# Side-chain edits in a minibinder against a DUF3291 protein

The target is a DUF3291 domain-containing protein from Bacillales.

Target sequence: MLISVTRVRLKGRWALPFFIYHIVRSNQQLNGAAGMLHSDLTRDSWIVGWTMSAWENKDRMLEYRNRGDHAKAMRIARRIGDEFEAVHWEADTIPSWTEAKTRLHQKYGRKSDTRKR

Starting binder sequence: NEDEEEVNGGGKPRRVNRGPLRAVLAVLEEIEKEAIEDIALTKEELAEAKASGASASSSKRIAKLKADLKISKDTLAILRGYMAQTRAFLS

All structures and outcomes described here are computed predictions, and none has been measured.

## 1. Mutant V27F

In the binder's first helix, V27 rests against target L41. The edit V27F is expected to enhance affinity, and this mutant becomes the parent sequence. The phenylalanine keeps L41 and also reaches target F19, T42 and R43, suggesting that the ring covers a surface too broad for valine.

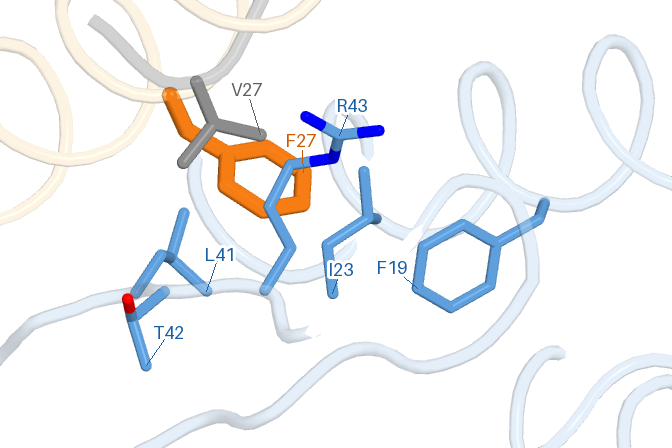
V27F beside target F19, L41, T42 and R43, with the old side chain in gray, the new one in orange and target residues in blue. Dashes in these pictures mark polar contacts in a single prediction; a bond that most other predictions lack is treated as absent in the text.

## 2. Mutant T75E

Binder T75, in the second helix, only grazes target L16, P17 and I20. T75E comes out behind in the prediction and is dropped. The glutamate forms a salt bridge with target R13, but the first helix loses packing on target F19 and V24. A charge beside nonpolar residues may cost more than the salt bridge returns.

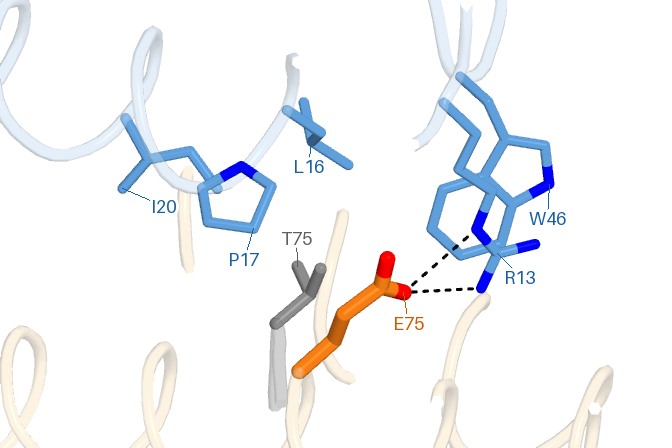
T75E with target R13, L16, P17 and I20.

## 3. Mutant F27A

F27A removes the binder ring that lies against target F19, L41, T42 and R43. The mutant is predicted to bind far worse, so F27 stays. The binder cannot be placed reliably on the target, which leaves no new contacts to examine. A methyl group is probably too small to anchor this part of the helix.

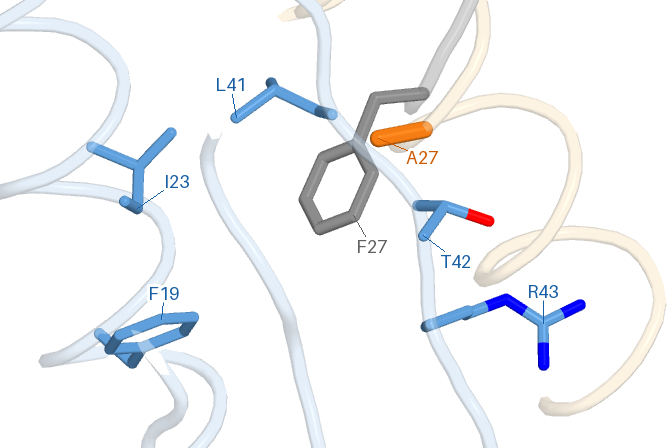
F27A with target F19, L41, T42 and R43.

## 4. Mutant Q85Y

Q85, in the binder's second helix, hydrogen-bonds to target Q28. Q85Y is expected to reduce affinity sharply and is not kept. The tyrosine merely brushes Q28, and packing on target F19 and V24 is lost, although binder E34 gains a salt bridge with target R117. The rigid ring seems unable to reproduce the hydrogen bond of the flexible amide.

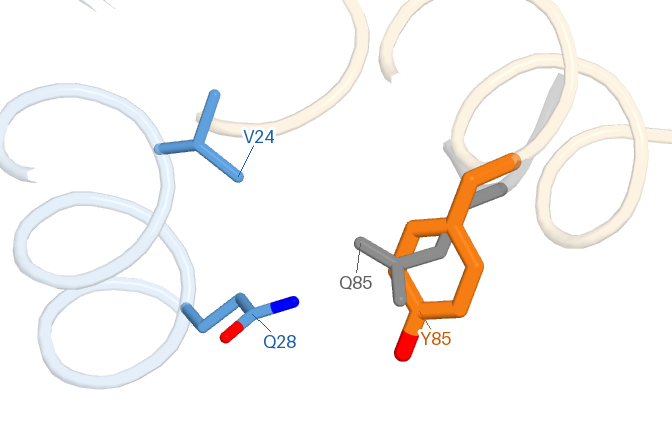
Q85Y with target V24 and Q28.

## 5. Mutant F27N+E34N

F27N+E34N alters two first-helix residues: F27, on the patch around target L41, and E34, which pairs with target R43 and leans on W46. The combination is predicted to be very harmful and is discarded. No dependable bound arrangement emerges. Losing both a nonpolar ring and a charge is a plausible cause, though their shares cannot be separated.

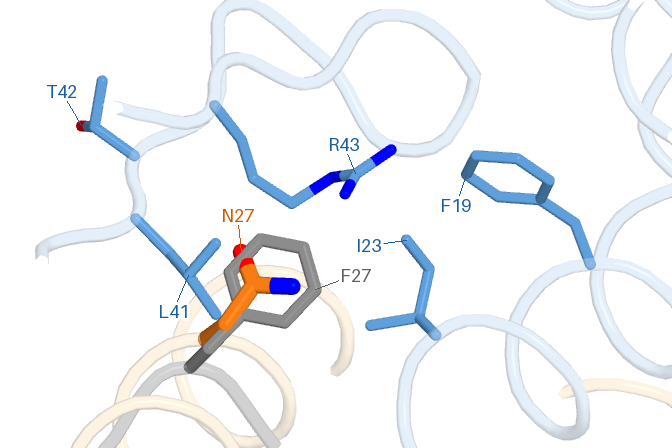
F27N with target F19, L41, T42 and R43.

## 6. Mutant F27S+E34G

F27S+E34G replaces the same two binder residues, both of which contact target R43, with much smaller ones. It comes out far behind in the prediction, and the parent sequence stands. The binder's placement is again uncertain. Glycine may loosen the helix, but F27A suggests that losing the ring could be enough by itself.

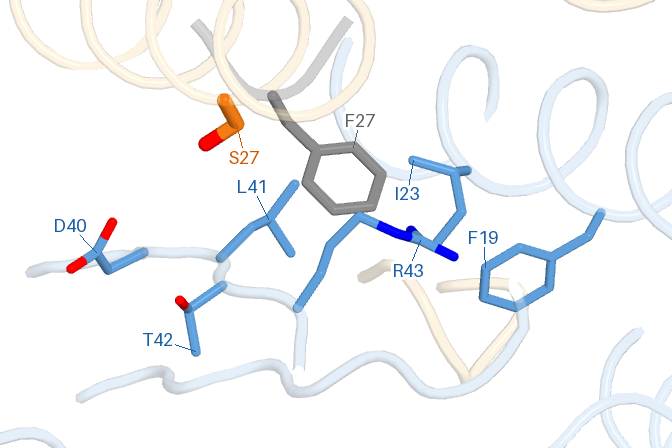
F27S with target F19, I23, L41 and R43.

## 7. Mutant V24L

The binder's V24, in the first helix, sits against the target's V24, N27 and L41. With V24L the design is predicted to bind better, and the edit is carried forward. Leucine touches the same three residues, perhaps filling the space between them more fully. Elsewhere, binder L79 gains contact with target I20, while binder F27 and L28 lose target F19 and V24, respectively.

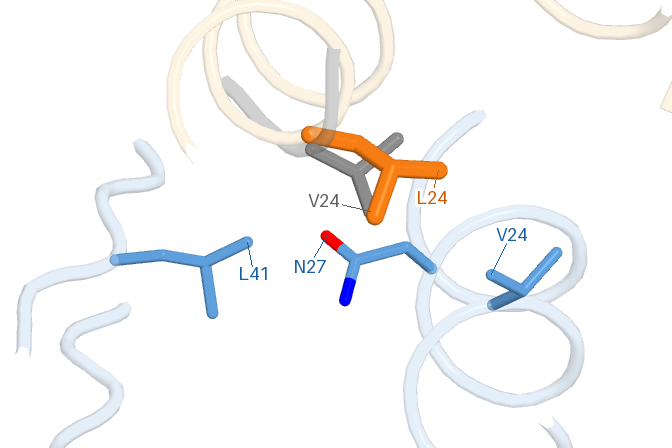
Binder edit V24L with target V24, N27 and L41.

## 8. Mutant L79E

L79E puts a charge in the second helix where leucine meets target I20. The edit is predicted to be harmless but brings no gain, and it is not adopted. The glutamate makes no lasting contact with the target, which implies that the leucine's contact contributes little.

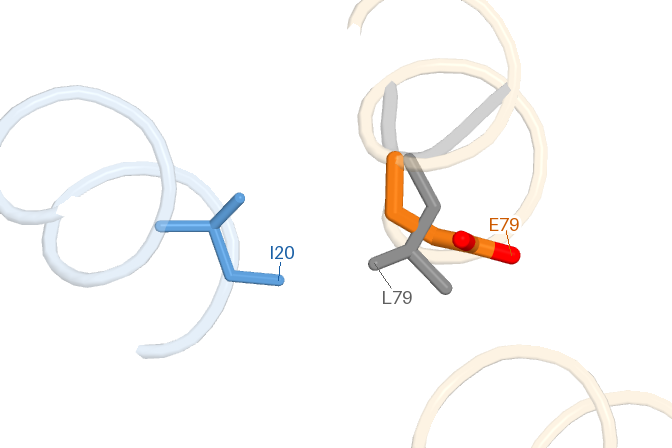
L79E with target I20.

## 9. Mutant E30N+I71L

Binder E30, in the first helix, has no consistent target partner, while I71, in the second, lies against target R13 and W14. E30N+I71L comes out ahead in the prediction and becomes the parent sequence. N30 hydrogen-bonds to target R43, L71 keeps both partners, and binder T75 settles onto target L16. The gain could come from the hydrogen bond, a better-seated second helix, or both.

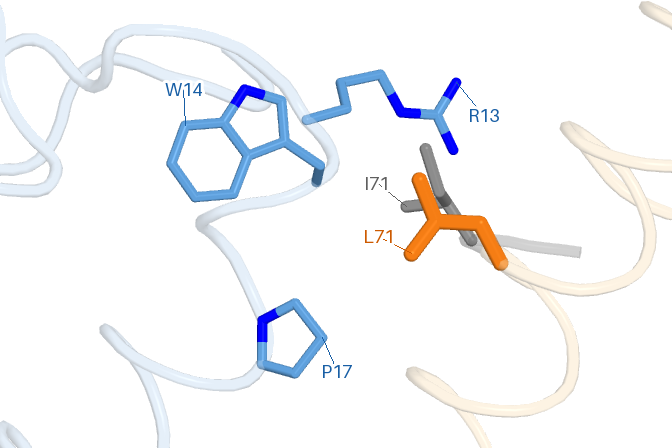
I71L with target R13, W14 and P17.

## 10. Mutant L79W

L79W exchanges the binder leucine next to target I20 for tryptophan. The mutant is predicted to bind much worse and is set aside. The indole reaches target L16, I20 and W46, and binder F27 gains I20, but binder T75 loses L16. The bulky ring may crowd the interface and disturb its neighbors, even while touching more of the target.

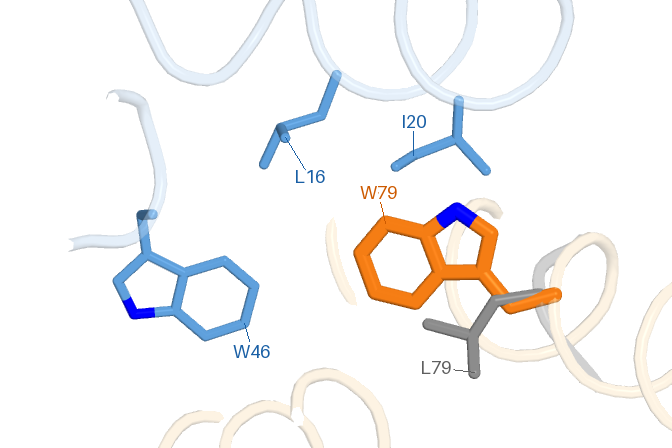
L79W with target L16, I20 and W46.

## 11. Mutant A23S

A23, in the first helix, lies just within reach of target S39, D40 and L41. A23S leaves predicted affinity about the same, so alanine remains. The serine hydrogen-bonds to the backbone of S39, but the binder shifts and its P20 loses target L30. These changes may offset each other.

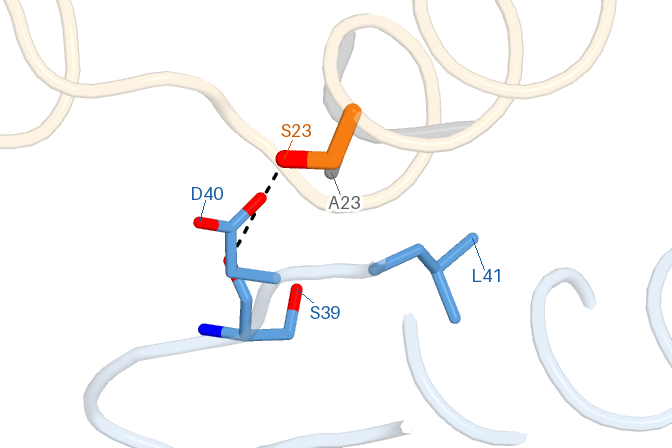
A23S with target S39, D40 and L41.

## 12. Mutant A23V+N30K

A23V+N30K enlarges the binder alanine near target S39, D40 and L41 and replaces the asparagine bonded to target R43. The mutant comes out level in the prediction, and neither edit is kept. Valine packs against all three strand residues, whereas lysine finds no stable partner. Binder L24 also loses target L41, and binder A35 loses target W46. Gains and losses may cancel, or each may be small.

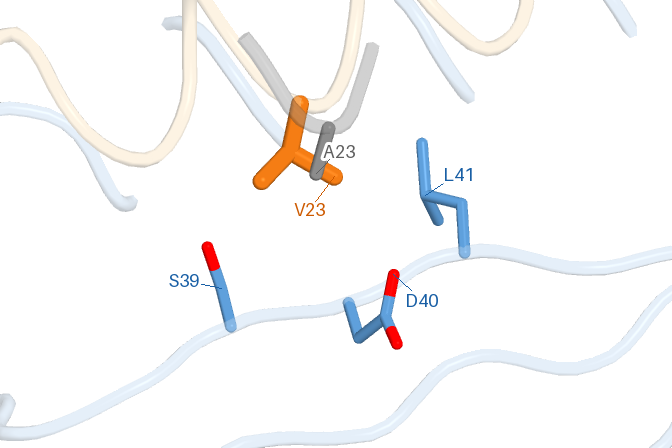
A23V with target S39, D40 and L41.

## 13. Mutant R18Q+Y82A

R18, in the first helix, skims target N31, and Y82, in the second, covers target I20, Y21 and V24. R18Q+Y82A is predicted to bind about as well as the parent sequence, which is retained. Q18 stays marginal and A82 scarcely reaches the target. Binder L21 gains packing on target Q28 and binder E34 a hydrogen bond to target W46, which might compensate for the missing ring.

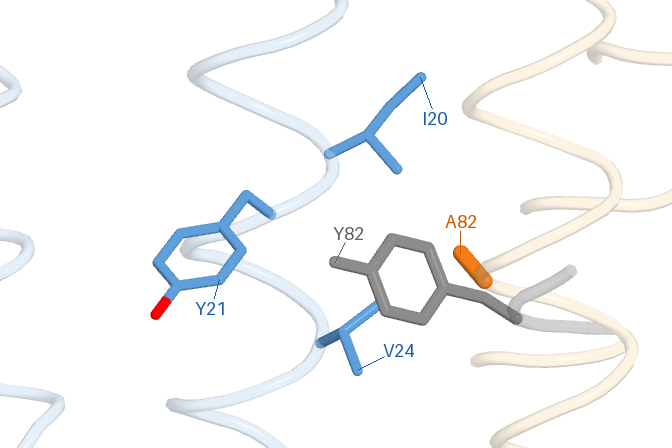
Y82A with target I20, Y21 and V24.

## 14. Mutant G19R

G19, early in the first helix, makes only glancing contact with target S39. G19R is predicted to be helpful and enters the parent sequence. The arginine lies against S39 and hydrogen-bonds to its backbone. This contact may secure the end of the helix, and replacing glycine could also steady the helix itself.

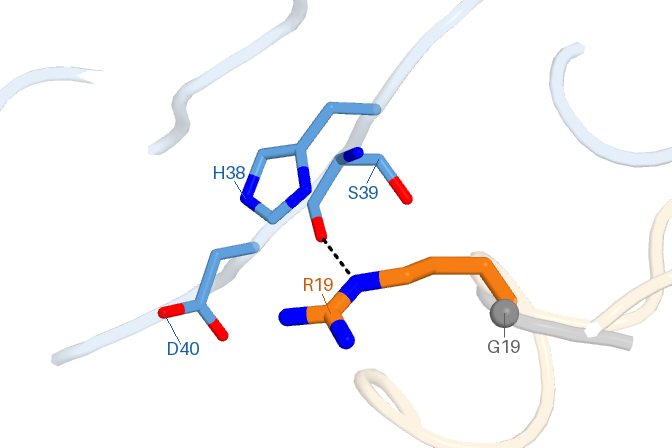
G19R with target H38, S39 and D40.

## 15. Mutant A35L+L79A

Binder A35, in the first helix, contacts target W46, while L79 now only brushes target I20. A35L+L79A is expected to enhance affinity, and both edits are carried forward. L35 still meets W46 and A79 still brushes I20, so the contacts alone do not explain the gain. Leucine may cover more of the indole, but neither edit is tested alone.

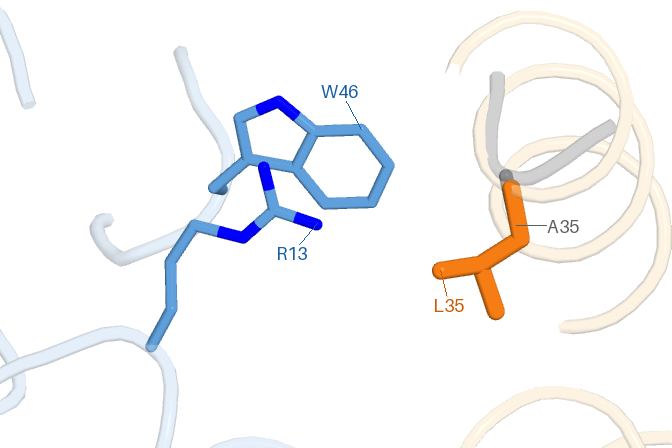
A35L with target R13 and W46.

## 16. Mutant R19G

In the parent sequence, R19 engages target S39 and now also forms a salt bridge with target D40. The reversal R19G makes little difference to predicted affinity, and arginine is retained. Glycine hardly touches S39, and binder N17 loses target M36. The contacts do not explain this tolerance, and the earlier benefit of arginine may depend on the surrounding sequence.

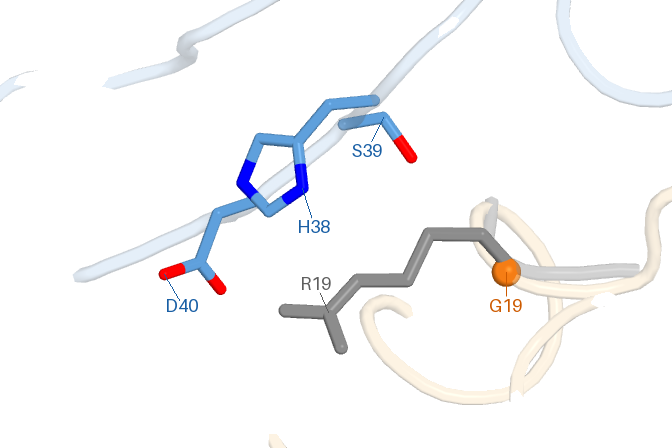
R19G with target H38, S39 and D40.

## 17. Mutant I78V

I78V shortens a second-helix side chain that rests on target P17. It comes out about even in the prediction and is not taken up. Valine makes only faint contact with target P17 and I20, so close packing here appears dispensable.

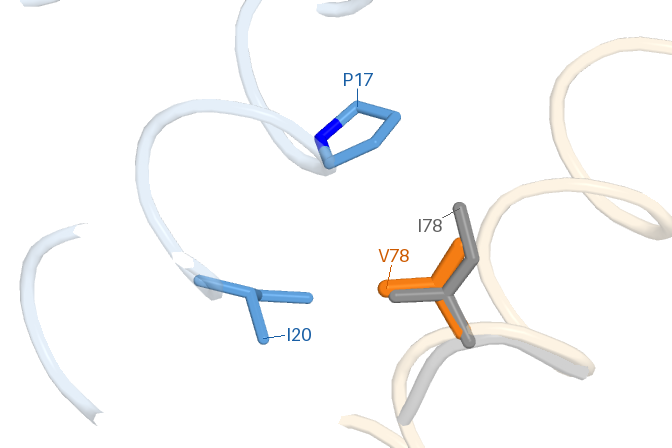
I78V with target P17 and I20.

## 18. Mutant R19A+E34D

R19A+E34D removes the binder arginine that meets target S39 and D40 and shortens the acid that meets target R43 and W46. The pair is predicted to be harmless, without displacing the parent sequence. A19 only grazes S39, but D34 preserves both the salt bridge and the packing. Binder P20 and A23 gain contact with target S39 and D40, respectively, possibly making up for the arginine.

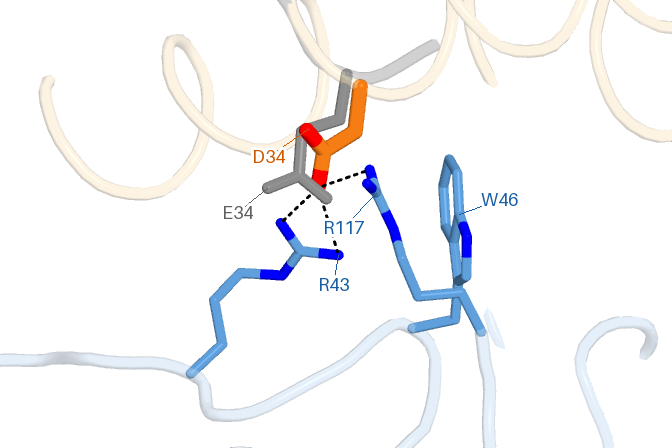
E34D with target R43, W46 and R117.

## The best design and what the predictions favor

The best design overall is mutant 15, which carries G19R+V24L+V27F+E30N+A35L+I71L+L79A. It is predicted to bind far better than the starting sequence, and its interface is modelled with confidence.

Final binder sequence: NEDEEEVNGGGKPRRVNRRPLRALLAFLENIEKELIEDIALTKEELAEAKASGASASSSKRIAKLKADLKLSKDTLAIARGYMAQTRAFLS

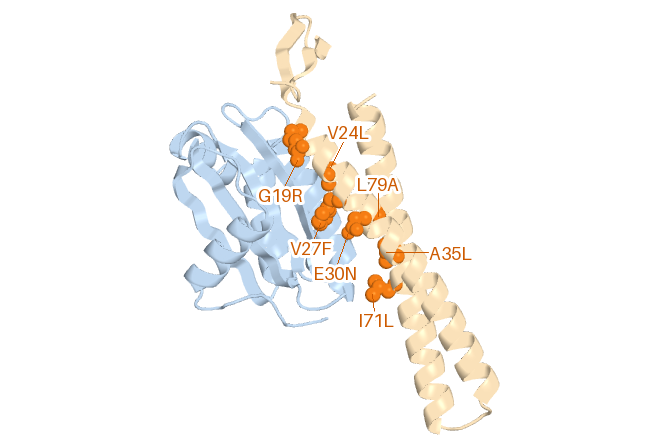
The final complex, with the target in pale blue, the binder in pale orange and side chains that differ from the start as orange spheres.

The predictions favor a nonpolar core on the binder's first helix. The clearest preference is for phenylalanine at position 27, against target F19, I23, L41, T42 and R43, followed by leucine over valine at position 24. Leucines at position 35, on target W46, and position 71, on target R13 and W14, belong to favorable pairs of edits, so their individual value is uncertain.

Polar contacts surround this core. Glutamine at binder position 85, bonded to target Q28, is strongly preferred to tyrosine. Target R43 pairs with either acid at position 34 and hydrogen-bonds to asparagine at position 30, while target R13 pairs with binder D38, which is never varied. Arginine at position 19 is favored in one background but dispensable in another, and positions 18, 23, 78 and 82 tolerate the replacements tried, some only tested in pairs.

The changes to avoid, according to the predictions, are a small or polar residue at position 27, glutamate at position 75, tyrosine at position 85 and tryptophan at the otherwise tolerant position 79.